Researcher: A tyrosine on one of the target's helices meets several residues of our nanobody's CDR3 loop. The target is a bacterial HEAT repeat domain-containing protein: MVFNLLKNESASQRIQAVNYSEELSSPDSEIIEALINTLNSDKSTNVRLAAVYSLARFKTNNKVKNAFIETLNKQDDPMIQIVIINILVEMEEVKAVDELQDLLRNKDLNEQVKKQAEMGVEVLS

The starting nanobody, numbered sequentially along its chain, is: QVQLVESGGGLVQAGGSLRLSCAASGNISIINIVGWYRQTPGSQRELVATIPSYNGNYAGNTNYVDSVKGRFTISGDNAKNTVYLQMSSLKPEDTAVYYCNLTDYPMRTFSKKFYWGQGTQVTVSS

Backbone model:
Amino acid sequence: MVFNLLKNESASQRIQAVNYSEELSSPDSEIIEALINTLNSDKSTNVRLAAVYSLARFKTNNKVKNAFIETLNKQDDPMIQIVIINILVEMEEVKAVDELQDLLRNKDLNEQVKKQAEMGVEVLS
Amino acid sequence: QVQLVESGGGLVQAGGSLRLSCAASGNISIINIVGWYRQTPGSQRELVATIPSYNGNYAGNTNYVDSVKGRFTISGDNAKNTVYLQMSSLKPEDTAVYYCNLTDYPMRTFSKKFYWGQGTQVTVSS
């Protein structure tokens, strides 16, 4: 079952679990919650990125939109930050503007993340 | 669209070393992850090591399956779009077909794509 594999000690098994969840034709709220938990807590950037792309399929789901907004300032990997910013722009999620401005207050922000966040504020405002 | 060319497999005695190469070409997204997988007959492919790439640079956190930590090193050459798996202290259990995978993460569609090489045999004799 996907939930057991998402707790596996092996990052490769956790990636496979995320990929297996994508074969489900109609994901229930438990699968979405598990992917959100993976996005927020998995130690591996590779696993978190897989979860981000799996969740991005649910463009109109408010729980997913809110999860992307809430995780943005918790992520410290520039690759994850850039992808999430792009997703929020594609979703036209204006609620993300405050979080993007908050992110921009970080003096140590990666330069590419900074450029992406500035674009996001401009487009969504 | 993406092609992967693997090289470097072969027969080696236990304790020996090999270096696998995976050269990537084609239209690759600025976010992608290159990985080495291995497979023995009757089993599913196992992820061995990954290296993320952002904006043409192999600069993210590498990941390894526990059984190879300290023995295998994944690295990349940005100028050649080539990823290497340096395998040291090889054991008979490492015998497998090794596959290069590129997982492409396009930022416009958010529809990831998987590309696989043909595989290269690694055989470790005792």
């Amino acid at each position: 079952m996907v939930f057991n594999l998402l707790k596996n000690e092996s990052a490769s098994q956790r990636i496979q679990a995320v990929n297996y969840s994508e074969e489900l034709s109609s994901p229930d709220s438990e699968i979405i919650e598990a992917l959100i938990n993976t996005l927020n807590s998995d130690k591996s950037t590779n696993v978190r990125l897989a979860a981000v792309y799996s969740l991005a399929r649910f463009k109109t789901n408010n729980k997913v939109k809110n999860a992307f907004i809430e995780t943005l300032n918790k992520q410290d990997d520039p690759m994850i930050q850039i992808v999430i910013i792009n997703i929020l722009v594609e979703m036209e999620e204006v609620k993300a503007v405050d979080e993007l401005q908050d992110l921009l207050r970080n003096k140590d922000l990666n330069e590419q993340v900074k450029k992406q966040a500035e674009m996001g504020v401009e487009v969504l405002s | 669209q993406v092609q992967l060319v693997e090289s470097g497999g072969g027969l080696v005695q236990a304790g020996g070393s090999l270096r696998l190469s995976c050269a990537a070409s084609g239209n690759i997204s600025i976010i992608n992850i290159v990985g080495w997988y291995r497979q023995t007959p009757g089993s599913q492919r196992e992820l061995v090591a990954t290296i993320p790439s952002y904006n043409g640079n192999y600069a993210g956190n590498t990941n390894y399956v526990d059984s190879v930590k300290g023995r295998f090193t994944i690295s990349g050459d940005n100028a050649k779009n080539t990823v290497y798996l340096q395998m040291s202290s090889l054991k008979p259990e490492d015998t497998a077909v090794y596959y290069c995978n590129l997982t492409d993460y396009p930022m416009r569609t958010f529809s990831k794509k998987f590309y696989w090489g043909q595989g290269t045999q690694v055989t470790v004799s005792s």

What surrounds that tyrosine?

Modeller: Target Y53 lies near the nonpolar L49, M79, V83 and I87, with polar N19, E22 and N46 also in the site. All structures and binding changes here are computed by structure prediction, not measured.

Researcher: The first round is I33Y/Y105V in the binder. What happens?

Modeller: The calculation disfavors it, so the start remains the running best. Originally, I33 in CDR1 touches target N46 and L49, while Y105 in CDR3 rests against L49 and Y53. The variant cannot be placed reliably, so its contacts offer no explanation.

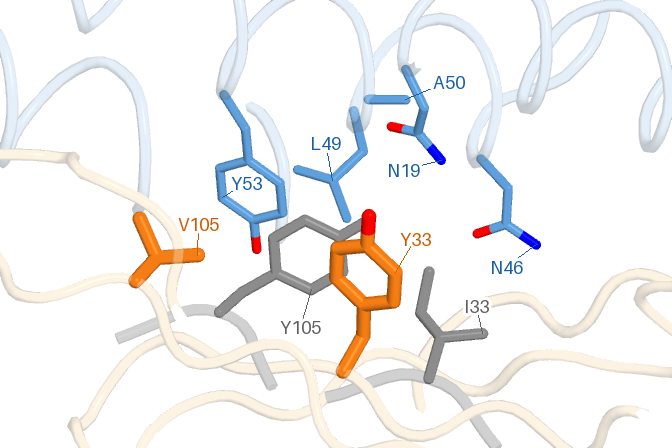
I33Y/Y105V near target N46, L49 and Y53, with old side chains gray, new ones orange and target residues blue. Here and below, any dashes link polar atoms that lie close in one sampled model; the discussion ignores those that don't recur across predictions.

Researcher: What about I31F/F110I?

Modeller: It is a poorer predicted binder, and is dropped. I31 in CDR1 normally touches target M79, and F110 in CDR3 spreads across Y53, A56, N86, I87 and E90. Again the variant's placement is uncertain, and neither substitution can be singled out.

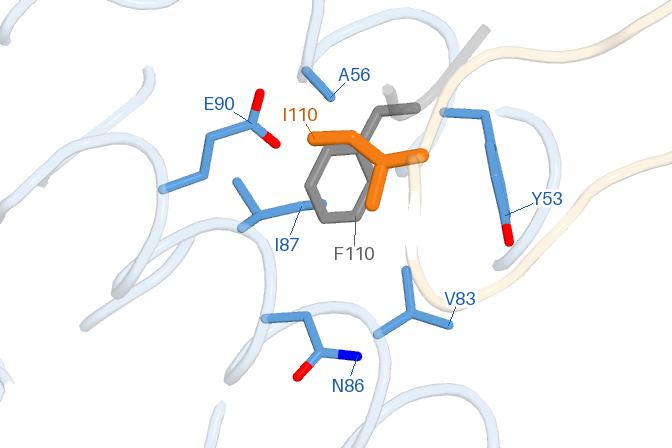
F110I beside target Y53, N86, I87 and E90.

Researcher: And P52M/F114R?

Modeller: Predicted affinity increases, making this the running best. In CDR2, methionine keeps proline's contact with target M79, while CDR3 position 114 only grazes N19 either way. Framework L47 gains a backbone hydrogen bond to target Q16, and binder N63 bonds to N46. The binder may be settling differently, though the credit belongs to the pair.

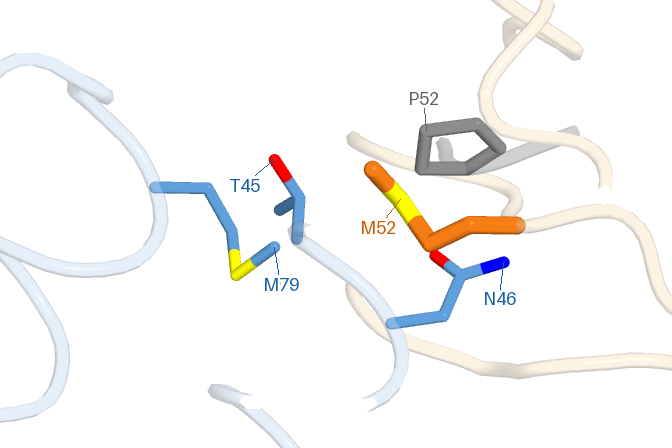
P52M near target T45, N46 and M79.

Researcher: How does I33V fare?

Modeller: The calculation favors it, and it is carried forward. Valine, one carbon smaller, still touches target N46 but no longer reaches L49. A lost contact hardly explains a gain, though a smaller residue might let its neighbors fit more comfortably.

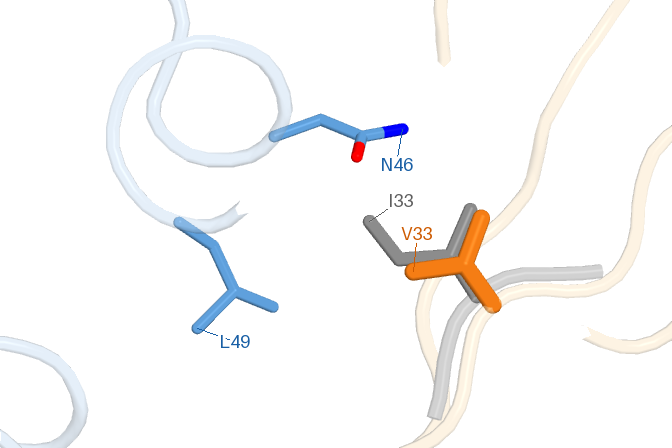
I33V beside target N46 and L49.

Researcher: Next is Y54L/T109I.

Modeller: Predicted affinity decreases, so neither stays. Leucine in CDR2 touches target M79 as tyrosine does. CDR3 position 109 trades a glancing contact with K59 for a backbone hydrogen bond to E90. These contacts leave the decline unexplained.

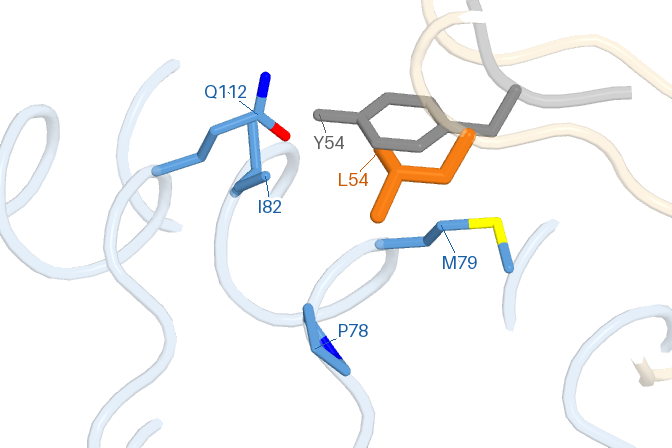
Y54L near target M79 and I82.

Researcher: What does Y54R/Y105L do?

Modeller: It is a much poorer predicted binder, and the running best stands. R54 stays against target M79 and adds a salt bridge to D77. L105 keeps its hold on Y53, including the backbone hydrogen bond, but loses L49. Framework R45 and L47 also lose contacts with target Q16. An exposed salt bridge often yields little, and may not offset the lost packing.

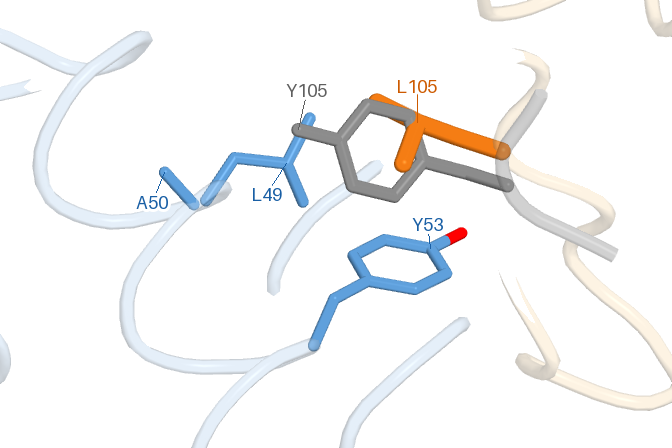
Y105L beside target L49, A50 and Y53.

Researcher: And F110L/R114S?

Modeller: The calculation strongly disfavors the pair, which is discarded. L110 retains target Y53, I87 and E90 but loses N86, and S114 gives up arginine's faint contact with N19. I suspect the lost ring, since leucine offers less flat surface, but this round cannot separate the two.

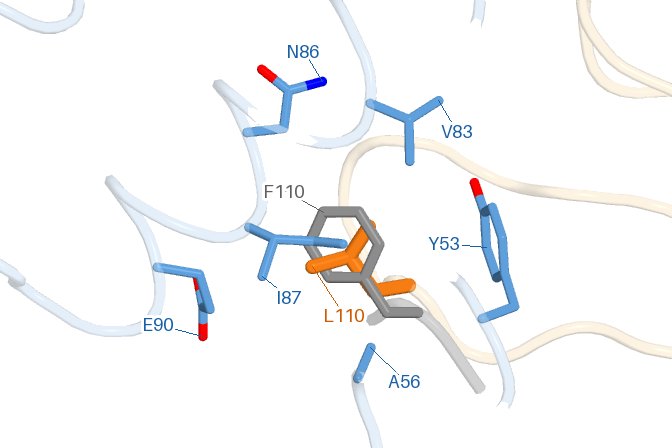
F110L among target Y53, N86, I87 and E90.

Researcher: What about M52L alone?

Modeller: This is a better predicted binder and the new running best. In the preceding design, methionine reaches target T45, N46, L49 and M79, whereas leucine touches only M79. A compact, less flexible side chain may fit this spot better despite touching less.

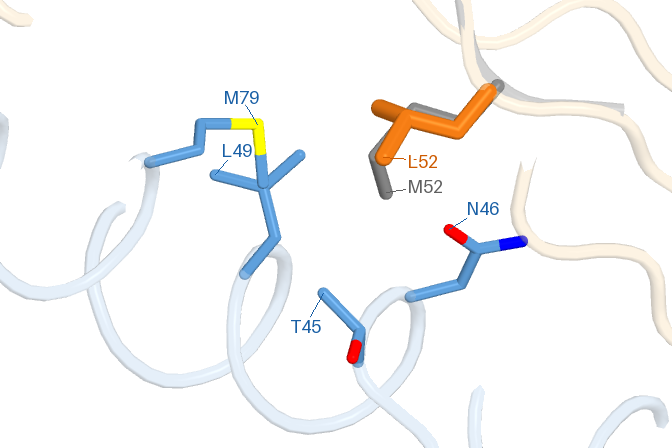
M52L near target T45, N46, L49 and M79.

Researcher: Then T109Y/F110L?

Modeller: Predicted affinity falls, and both are left behind. Y109 makes a backbone hydrogen bond to target E90, but L110 loses its packing against N86 and E90, keeping Y53 and I87. Both disfavored pairs containing F110L cover less of this patch, which suggests the ring matters.

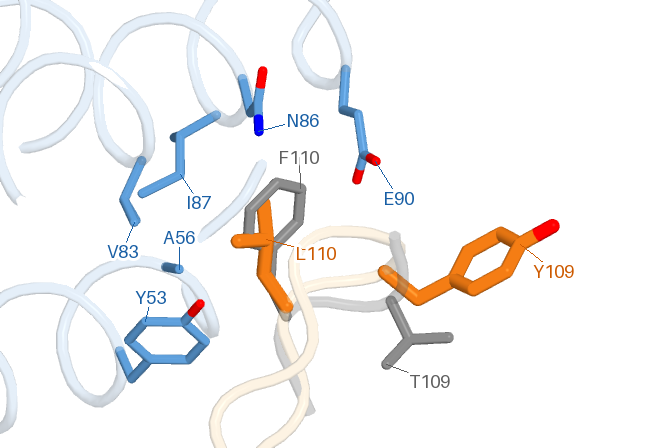
T109Y/F110L near target Y53, N86, I87 and E90.

Researcher: How about L52M/Y105F?

Modeller: Predicted affinity decreases sharply, so the running best is unchanged. M52 again spreads from target M79 to T45, N46 and L49. F105 retains L49 and Y53 but loses tyrosine's contact with A50. Undoing M52L probably accounts for part of the drop, and removing the hydroxyl may add to it.

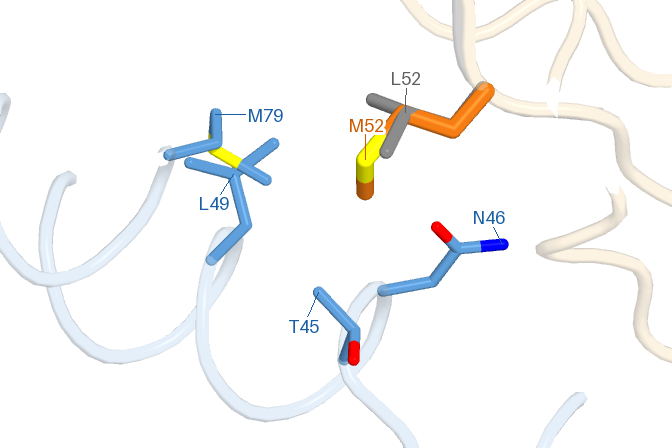
L52M beside target T45, N46, L49 and M79.

Researcher: What happens with K112R?

Modeller: Predicted affinity is essentially unchanged, and lysine stays. Either residue at this CDR3 position hydrogen-bonds to target N19 and forms a salt bridge with E22. Arginine also lies against E22 and Y53, to no evident benefit. The shared positive charge may be what counts.

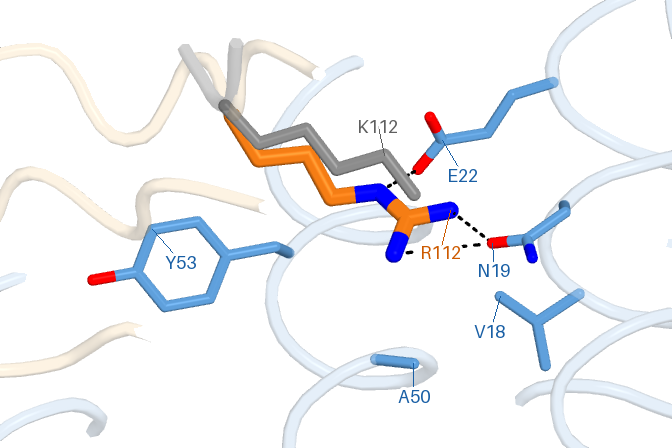
K112R near target N19, E22 and Y53.

Researcher: And S53Y/T109Q in the binder?

Modeller: The pair is favored by the calculation and joins the running best. Binder position 53, in CDR2, has no lasting target contact before or after. Q109 swaps a brush with target K59 for a backbone hydrogen bond to E90, and framework N61 gains a hydrogen bond to T45. Isoleucine and tyrosine at 109 make the same E90 bond in disfavored pairs, so that bond alone is no guarantee.

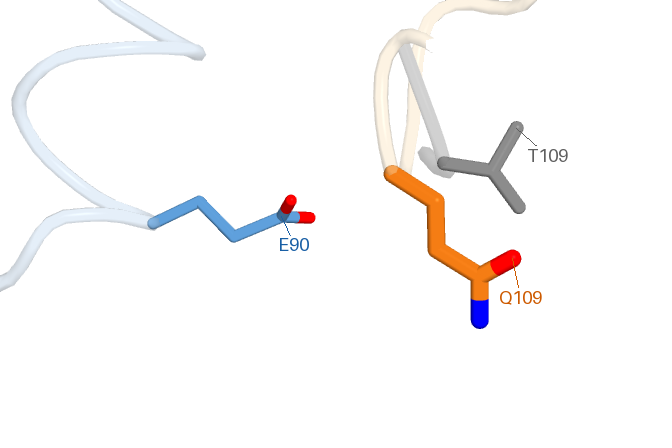
T109Q beside target E90.

Researcher: What does I31M give?

Modeller: A poorer predicted binder, so isoleucine remains. I31 now touches target L49 and M79. Methionine extends to Y53 and V83 as well, while binder Y105 loses target A50. The longer chain may crowd a space that CDR3 already fills.

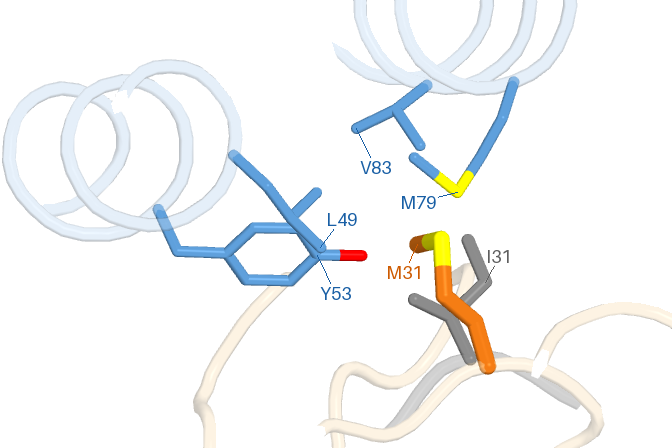
I31M among target L49, Y53, M79 and V83.

Researcher: And L52Q?

Modeller: The calculation disfavors it, and leucine is retained. Glutamine keeps target M79 and adds a hydrogen bond to N46, but binder N61 loses its bond to T45, and Y105 loses A50. Like methionine, glutamine is longer than leucine and reaches N46, perhaps disturbing neighboring contacts.

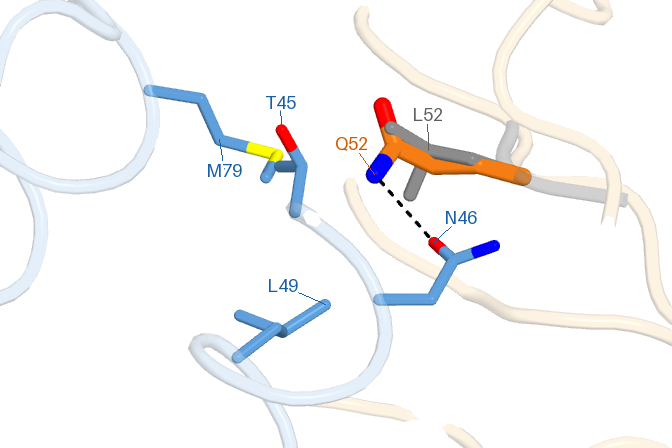
L52Q near target T45, N46 and M79.

Researcher: What about R114S by itself?

Modeller: Predicted affinity is about the same, and arginine stays. The faint contact with target N19 disappears, as does binder Y105's contact with A50, so losing A50 is not necessarily costly. This also points to F110L as the likelier cause of the earlier F110L/R114S drop, although the background differs.

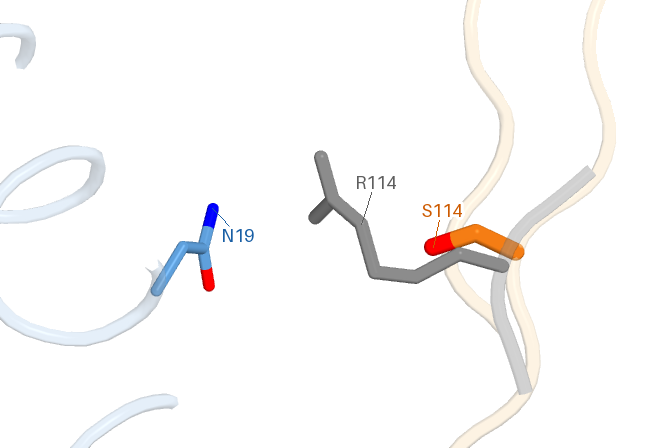
R114S near target N19.

Researcher: Which design is best overall?

Modeller: The one carrying I33V/P52L/S53Y/T109Q/F114R. It is a far better predicted binder than the start, with a confidently modelled interface: QVQLVESGGGLVQAGGSLRLSCAASGNISIINVVGWYRQTPGSQRELVATILYYNGNYAGNTNYVDSVKGRFTISGDNAKNTVYLQMSSLKPEDTAVYYCNLTDYPMRQFSKKRYWGQGTQVTVSS

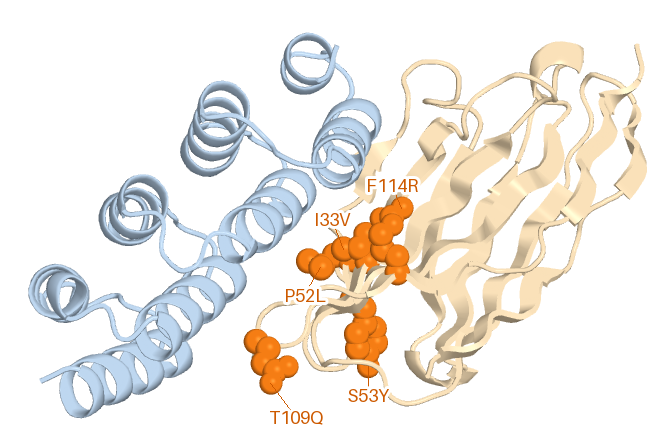
The final complex, with the target pale blue, the binder pale orange and side chains that differ from the start as orange spheres.

Researcher: So what does this target want from a binder?

Modeller: The predictions favor aromatic CDR3 residues around target Y53: binder Y105 toward L49, and F110 across V83, N86, I87 and E90. Both are replaced only in pairs, so that preference is inferred. Near target L49, M79 and N46, they favor compact nonpolar side chains, namely binder I31, V33 and L52, with Y54 also resting against M79.

Binder position 112 accepts either lysine or arginine facing target N19 and E22, while 114 tolerates arginine or serine. Binder S53Y/T109Q is favored as a pair. The framework contributes too, through R45 and L47 at target Q16, and N61 and N63 around S44, T45 and N46.

The predictions argue against long, flexible side chains at binder positions 31 and 52, and against giving up the rings at 105 and 110. An extra contact or hydrogen bond is not enough reason to keep a substitution here.